Editing a nanobody against lactoylglutathione lyase

The target is a bacterial lactoylglutathione lyase: MIKGLHHNAYRCRDSEETRRFYEDFLGLPLVHTLKIEQTKTGRATGVLHTFFQLDDGSCLAFFEAPDMPFEFKEQHDFDLHIALEVEPAALDAMFAKGKAEGREVRGISDHHFIRSIYFRDPNGYVIELSAKVAGRESDMDPKKNGARELLDNWQRTKPGVARAA

The starting binder is a nanobody (VHH): QVQLVESGGGLVQAGDSLRLSCAASGLTISKAPMGWFRQAPGREREFVASITPDDGRTYGTDSVKGRFAISRDNAKNTMYLQMNSLKPEDTAVYYCAALKQRKGGPLKLYWGQGTQVTVSS

Co-folded model of the target and the binder:
């Protein structure tokens, strides 16, 4: 029985830079830090693990590992983005806050069952804030929305699928 | 602890002006992002205008741009919404809102009780 997301973890280039975005801007408190000292290779450089908590107790977490290569690129929305739920008015408030601070922000975007805005964090990740649209609960009901049927059709017809005999 | 109290609503005619006030306690308005929202009957609460901490830059939604002006008086710890050229479409309950983060805690959106503005044609 899986109860929910406990945490997700991503690489960050600098833990204080990341804290300024997630705690100071987004308002997610830094609730835990952990220093991981020695690697299997015996390197002296430690890894810092940081945890920023959502209202439901789950966390976005980060690793800063200065001696481990990682490409901090600007992620495409289809490659990776982190979507966080907010109340409808909080979406508008955070959009205004982001614009006032001169931050990169996209939106507001209407996606049927949600309204969304998008920020770019200092590591290149896309952070989406999403608010549910009232009265659209059936859009997430697999008995009503044809979700499995669309997936099955995609698997048969997507580019590169060999023709059935 | 955080309290926001709106005043200044009322019944006016189209074309009139009103000034709404939001008296704050439990936070310093010059240090918090502050703004106004409104909610018309049968509609969702919508953003109207905001003012930034410290430097006081303002931002307003398109439907009120040029007609409404947000401001604050730091000595009175009070935010204002000057509403000019009022239209029947501006009829709503107007809410003061503030973003505040306590040390080590989450960012929270705080609300006042609302003040009714009714614009008759």

The site spans a target helix from Ala89 to Glu101 and a neighbouring patch around Gly27, Pro29 and Asp55. The binder's framework residues Phe37, Phe47 and Trp111 rest on the helix, along with Thr52 and Arg57 from its CDR2 loop and Leu99 and Leu109 from CDR3. Binder Gln101 and Leu107, also in CDR3, hydrogen-bond to the target backbone at Glu23 and Gly27, respectively. Numbering is sequential along each chain and follows no antibody scheme.

All structures and binding changes here come from computer predictions, and none has been measured. Each mutant is made from the best binder so far, called the current lead, and compared with it.

1. Does the binder bind the target better with R57K and P106N? Prediction: No, far worse. In the current lead, Arg57 hydrogen-bonds to the backbone of target Ala100, while Pro106 grazes target Gly27, Pro29 and Asp55. The mutant cannot be placed reliably on the target. Lysine keeps the charge but lacks arginine's broad hydrogen-bonding group, which may matter, though the two edits cannot be separated.

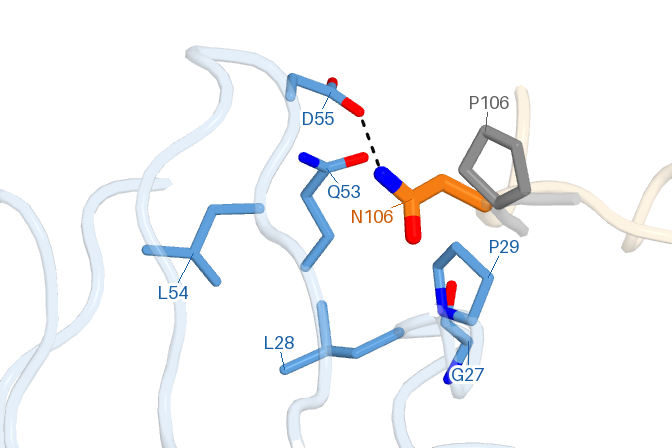
P106N beside target Gly27, Pro29 and Asp55, with the old side chain gray, the new one orange and target residues blue. Dashes in these pictures mark polar contacts in a single prediction; the text goes by what most predictions agree on, which may be fewer bonds.

2. What is your verdict on P106N with K108R: a help, a hindrance, or neither? Prediction: A large hindrance. Binder Lys108 has no stable contact to lose, and Pro106 meets the target only lightly, yet the mutant has no dependable binding position. Removing a rigid proline might loosen CDR3, but the contacts do not explain the result.

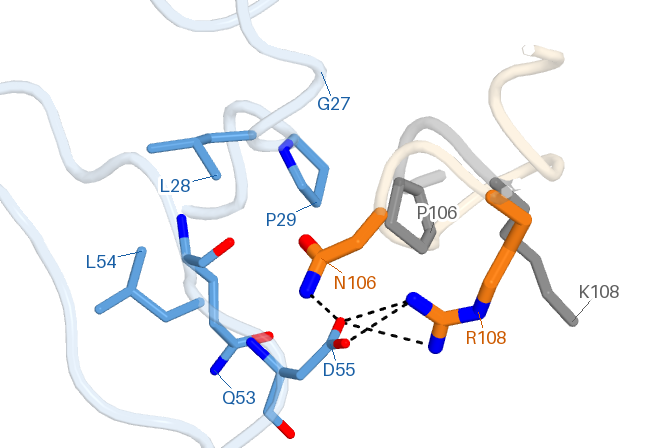
P106N and K108R, shown with target Gly27, Pro29, Gln53 and Asp55.

3. Is binding preserved, improved, or reduced following R57Y and L107V? Prediction: Greatly reduced. Binder Leu107 lies against target Gly27, their backbones joined by a hydrogen bond. Valine branches close to the backbone and might disturb this pairing, while tyrosine may not reproduce the bond from binder Arg57 to target Ala100. The mutant's placement is too uncertain to tell.

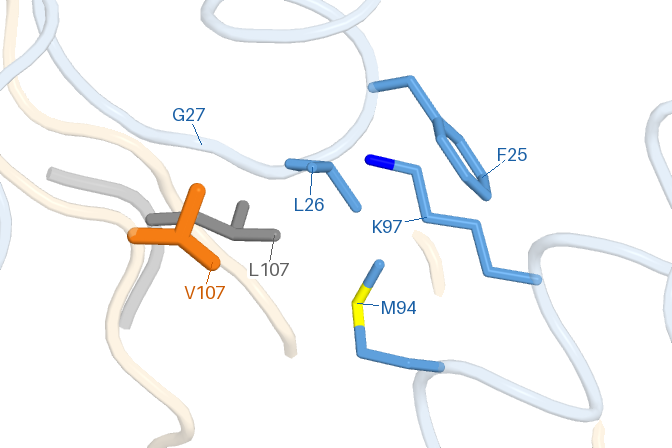
L107V overlaid on the earlier design's pose, near target Phe25, Leu26 and Gly27.

4. Assume R57L and L109Q are introduced. Is binding expected to drop? Prediction: Yes, sharply. No convincing complex emerges. A leucine side chain cannot replace the hydrogen bond from binder Arg57, and glutamine puts a polar amide where binder Leu109 covers target Ala89 and Ala93. Either mismatch could be responsible.

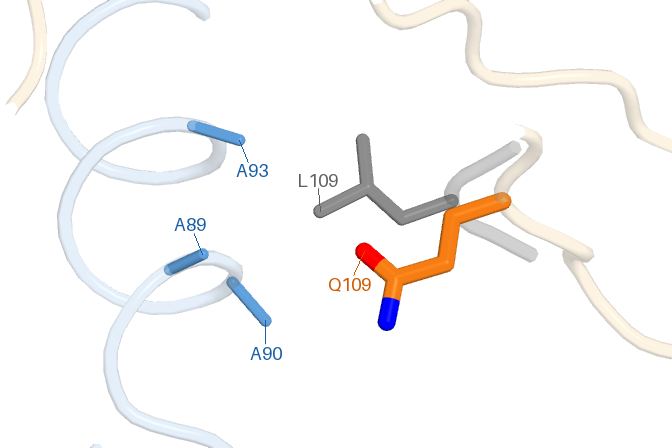
L109Q overlaid on the earlier design's pose, near target Ala89, Ala90 and Ala93.

5. Does the mutant with T52L, Q101R and P106N gain or lose affinity? Prediction: It loses affinity. Binder Leu52 touches target Ala100 as threonine did, and Asn106 settles against target Asp55. At binder position 101, a hydrogen bond to the backbone of target Glu23 gives way to a salt bridge with that residue and contact with target Gly27. These contacts look reasonable and leave the loss unexplained.

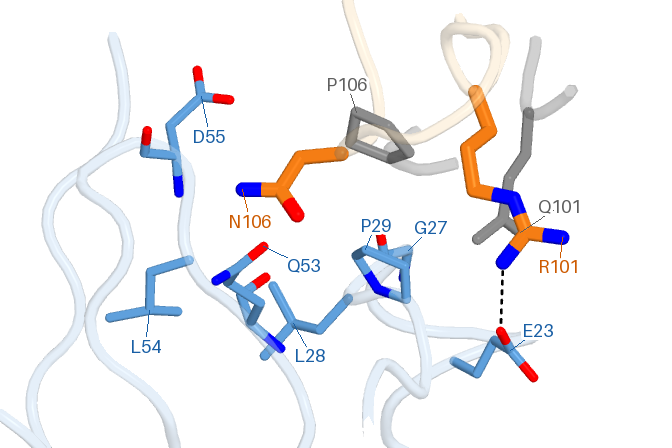
Q101R and P106N with target Glu23, Gly27, Pro29 and Asp55.

6. Gain, loss or no change from P33D, P106N and K108R? Prediction: A large gain. In CDR1, where Pro33 had no lasting contact, Asp33 forms a salt bridge with target Lys97, despite the like charge of target Glu101 nearby. Binder Asn106 hydrogen-bonds to target Asp55, while Arg108 finds no regular partner. Binder Arg57, Tyr59 and Leu109 add contacts along the helix, and Gln101 loses its bond to target Glu23. Only P33D separates this mutant from mutant 2, so it makes the difference in this background, probably by pairing with the lysine. All three edits enter the current lead.

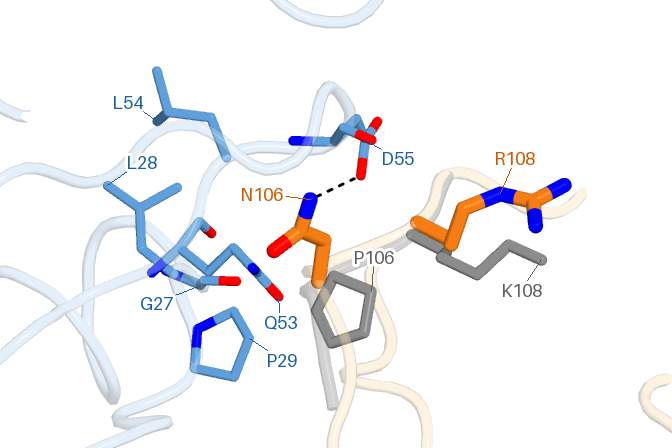
P106N and K108R near target Pro29, Gln53 and Asp55.

7. Does the binder bind better with Y59L, N106D and L107F? Prediction: No, far worse. The mutant has no trustworthy pose. Leucine removes the ring that binder Tyr59 lays across target Phe95, Ala96 and Lys99, and aspartate brings a negative charge toward target Asp55. Both are plausible costs, as is the extra bulk beside target Gly27.

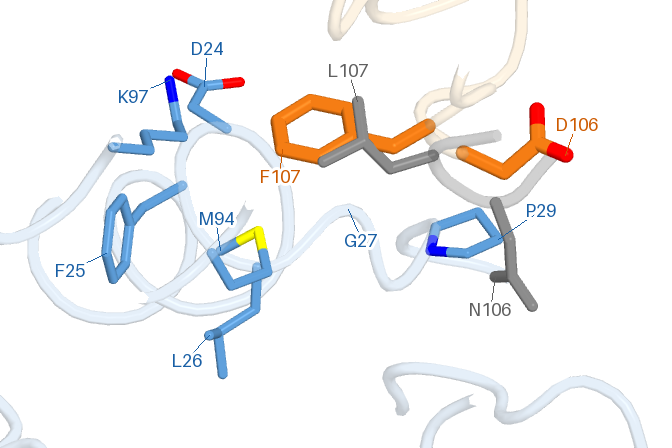
L107F and N106D with target Phe25, Leu26, Gly27 and Pro29.

8. Are Y59K and L107D a help, a hindrance, or neither? Prediction: A severe hindrance. Binder Tyr59 on the helix and Leu107 against target Gly27 both become charged, and no clear binding arrangement is found. Burying a charge without a partner is generally costly, which could apply at either position.

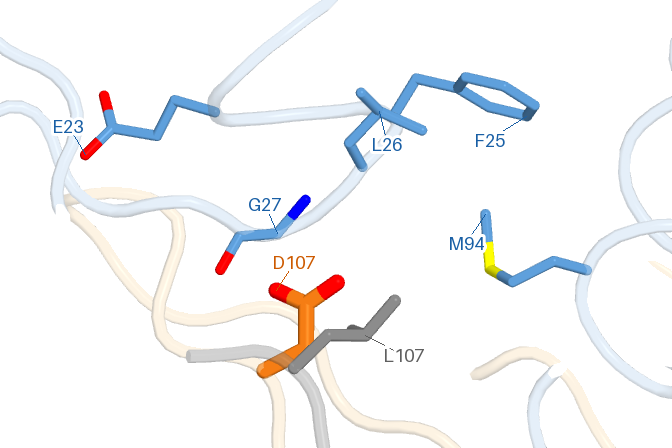
L107D overlaid on the earlier design's pose, near target Glu23, Leu26 and Gly27.

9. Is binding preserved, improved, or reduced following G105V, L107F and L109F? Prediction: Reduced. Binder Val105 only brushes the target, as glycine did, and Phe109 covers the same alanines as leucine. Binder Phe107 keeps the backbone bond to target Gly27 and also reaches target Phe25, Leu26 and Met94. Elsewhere, binder Arg57 gains packing against target Ala100, while Asn106 loses its packing against target Asp55. The larger side chains may crowd CDR3, so touching more residues need not mean a better fit.

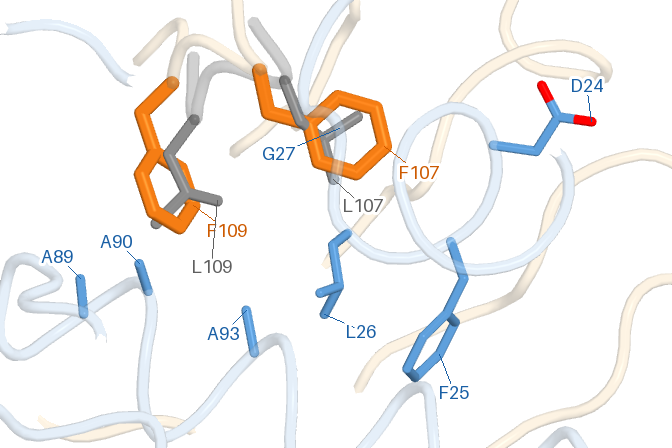
L107F and L109F with target Phe25, Leu26, Gly27, Ala89 and Ala93.

10. Assume D33P, Y59L and G105L are introduced. Is binding expected to drop? Prediction: Yes, steeply. The binder gives up both the acid that pairs with target Lys97 and the tyrosine ring on the helix, and a flexible glycine near target Gly27 becomes bulky. With no reliable structure for the mutant, the share of each edit is unknown.

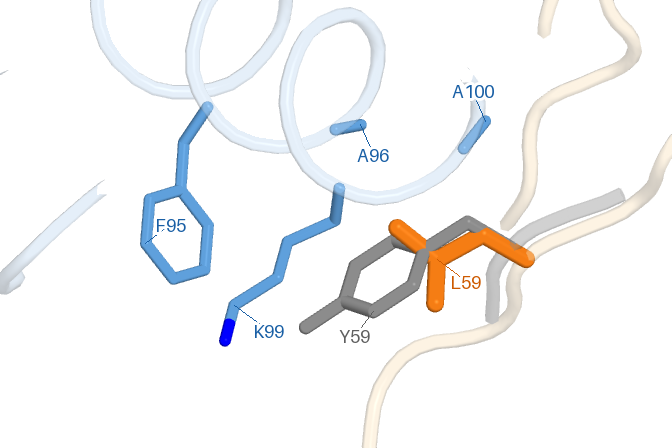
Y59L overlaid on the earlier design's pose, near target Phe95, Ala96 and Lys99.

11. Does the mutant with L99V and G105S gain or lose affinity? Prediction: It loses a great deal. In the current lead, Leu99 rests on target Ala93 and Gly105 skims target Gly27 and Pro29. The mutant's position is unresolved. Valine may be too short to reach the helix, or the loop may need glycine's freedom to bend.

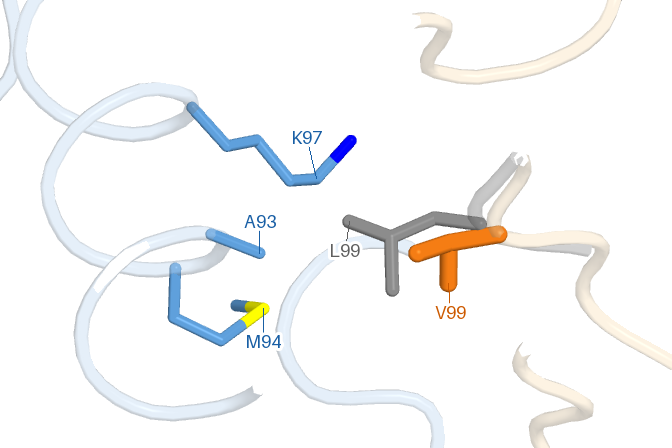
L99V overlaid on the earlier design's pose, near target Ala93, Met94 and Lys97.

12. Gain, loss or no change from D33S, L99M and L107A? Prediction: A large loss. Binder Met99 extends beyond target Ala93 to Met94 and Lys97, and binder Ala107 retains the backbone bond to target Gly27. However, binder Ser33 hardly reaches target Lys97, and binder Phe37, Phe47 and Arg57 all lose contacts with the helix. The missing salt bridge is a likely contributor, though it is not tested alone.

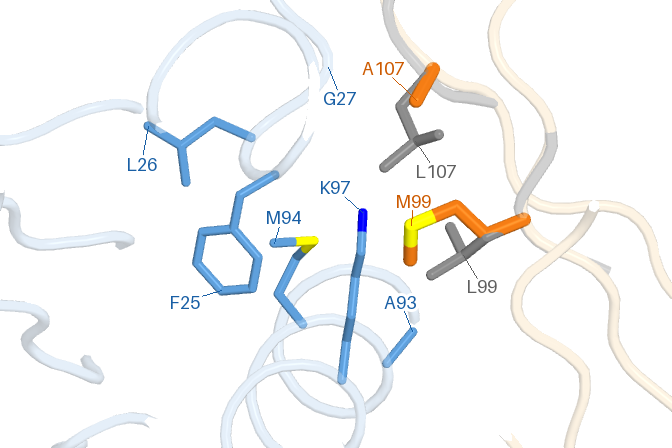
L99M and L107A with target Gly27, Ala93, Met94 and Lys97.

13. Does the binder bind better with S30N and K100W? Prediction: Yes, better. Neither position 30 in CDR1 nor position 100 in CDR3 consistently touches the target, before or after. Elsewhere, binder Asn106 gains contact with target Pro29 and a hydrogen bond to the backbone of target Gln53, while Leu109 leaves target Ala93. The benefit may be indirect, through loop shape, and cannot be assigned to either edit. Both join the current lead.

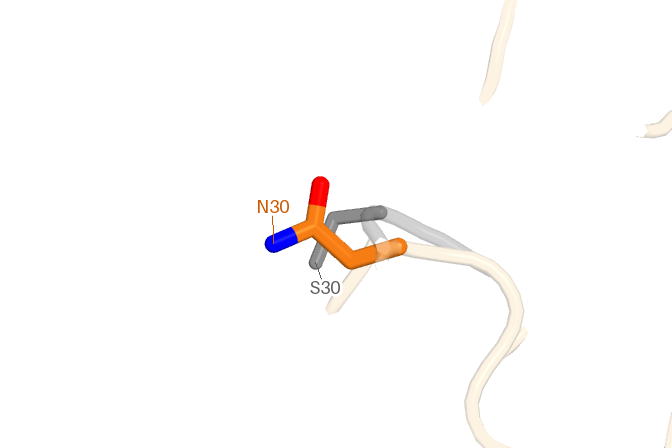
S30N, with no target residue near enough to be drawn.

14. What is your verdict on D33A with R57K: a help, a hindrance, or neither? Prediction: A major hindrance. Alanine cannot form the salt bridge to target Lys97. Binder Arg57, which now lies on target Ala100 and bonds to the backbone of target Glu101, is replaced too. As with every earlier edit of this arginine, no credible complex results, but either change could be the cause.

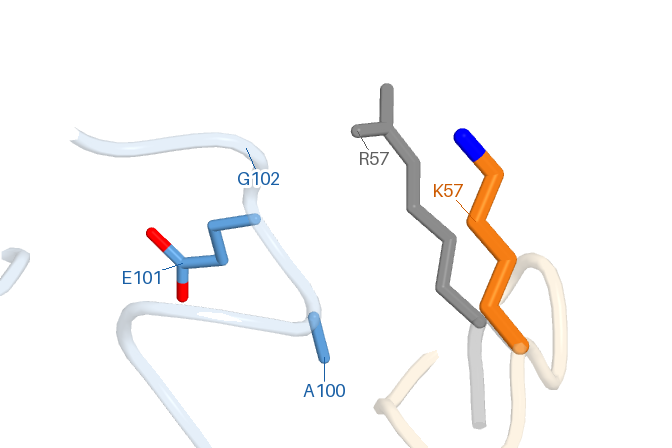
R57K beside target Ala100, Glu101 and Gly102.

15. Is binding preserved, improved, or reduced following S50Y, Y59W and N106E? Prediction: Greatly reduced. Binder Tyr50 covers target Ala96, Lys97 and Ala100, where serine scarcely reached the helix, and Trp59 adds target Ala100 to the old tyrosine's contacts. Binder Glu106, however, loses asparagine's hydrogen bonds and sets a negative charge beside target Asp55. That repulsion may outweigh the added packing, or the larger rings may themselves fit poorly.

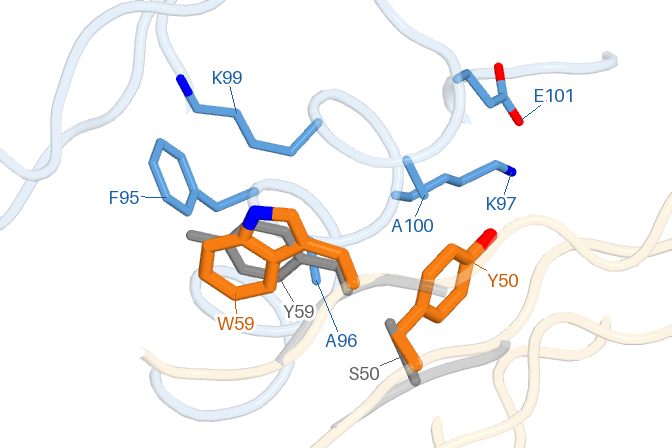
Y59W and S50Y with target Phe95, Ala96, Lys97, Lys99 and Ala100.

16. Assume T52L and P53H are introduced. Is binding expected to drop? Prediction: No, it stays about level. Binder Leu52 meets target Lys97, Ala100 and Glu101, where threonine made only glancing contact, and position 53 remains without a partner. Binder Asp33 is no longer close to target Glu101, but Asn106 loses its hydrogen bond to target Asp55. These shifts may cancel out. Neither edit is kept.

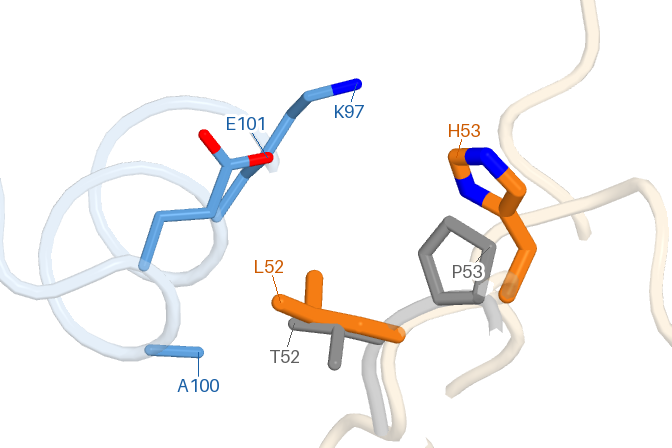
T52L and P53H with target Lys97, Ala100 and Glu101.

17. Does the mutant with D33W and G104V gain or lose affinity? Prediction: It loses affinity. Binder Trp33 leans on target Ala93 and Lys97 but cannot form aspartate's salt bridge. Binder Val104 loses glycine's faint contact with target Pro29, and Tyr59 slips off target Phe95. Bulk seems an incomplete substitute for charge at position 33, although the glycine edit may also contribute.

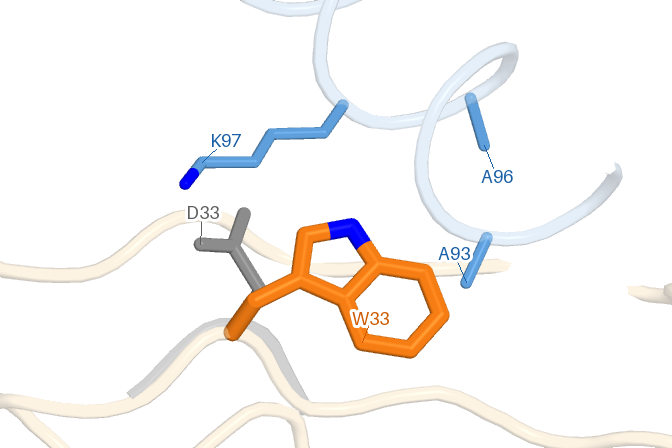
D33W beside target Ala93, Ala96 and Lys97.

18. Gain, loss or no change from L107V and L109H? Prediction: A large loss. In the current lead, Leu107 pairs with target Gly27 and Leu109 covers target Ala89 and Ala90. The mutant has no well-defined pose. Valine may strain the backbone pairing, and the more polar histidine may suit the alanine methyl groups less well than leucine does.

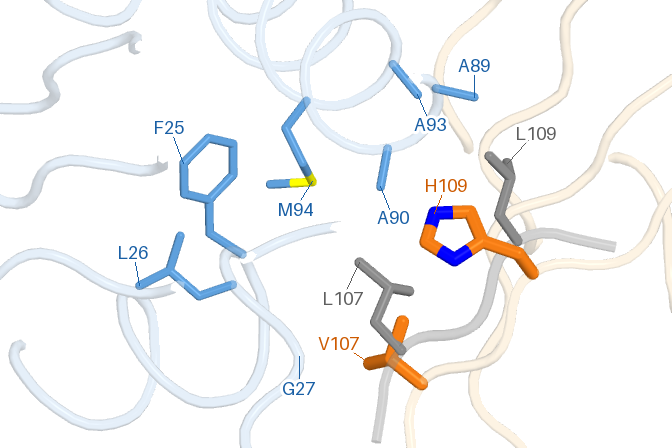
L107V and L109H overlaid on the earlier design's pose, near target Gly27, Ala89 and Ala90.

The best design overall is mutant 13, which carries S30N, P33D, K100W, P106N and K108R and is predicted to bind far better than the start, with a confidently modelled interface.

Its sequence is: QVQLVESGGGLVQAGDSLRLSCAASGLTINKADMGWFRQAPGREREFVASITPDDGRTYGTDSVKGRFAISRDNAKNTMYLQMNSLKPEDTAVYYCAALWQRKGGNLRLYWGQGTQVTVSS

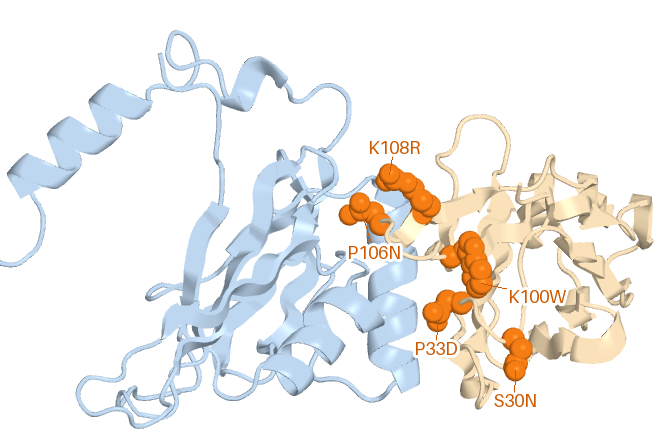
The whole final complex, with the target pale blue, the binder pale orange and side chains that differ from the start as orange spheres.

Along the target helix, the predictions favor an acid at binder position 33 to pair with target Lys97, the best-supported lesson here. They also favor covering the helix's exposed alanines with nonpolar and aromatic side chains: binder Tyr59, Leu99 and Leu109, alongside the unedited framework residues Phe37, Phe47 and Trp111. At the helix's end they favor binder Arg57, which hydrogen-bonds to the target backbone.

On the neighbouring patch, the favored design has binder Leu107 and Gln101 bonded to the backbone of target Gly27. Binder Asn106 offers a neutral hydrogen-bonding group to target Gln53 and Asp55, though it appears in improved designs only together with Asp33. In the final model, binder Arg108 also forms a salt bridge with target Asp55.

Because every mutant combines edits, the warnings are inferences. The predictions argue against an acid facing target Asp55, against charged or polar replacements for binder Tyr59, Leu107 and Leu109, and against giving up binder Asp33, Arg57 or the CDR3 glycines. They give no support to enlarging side chains merely to touch more of the target.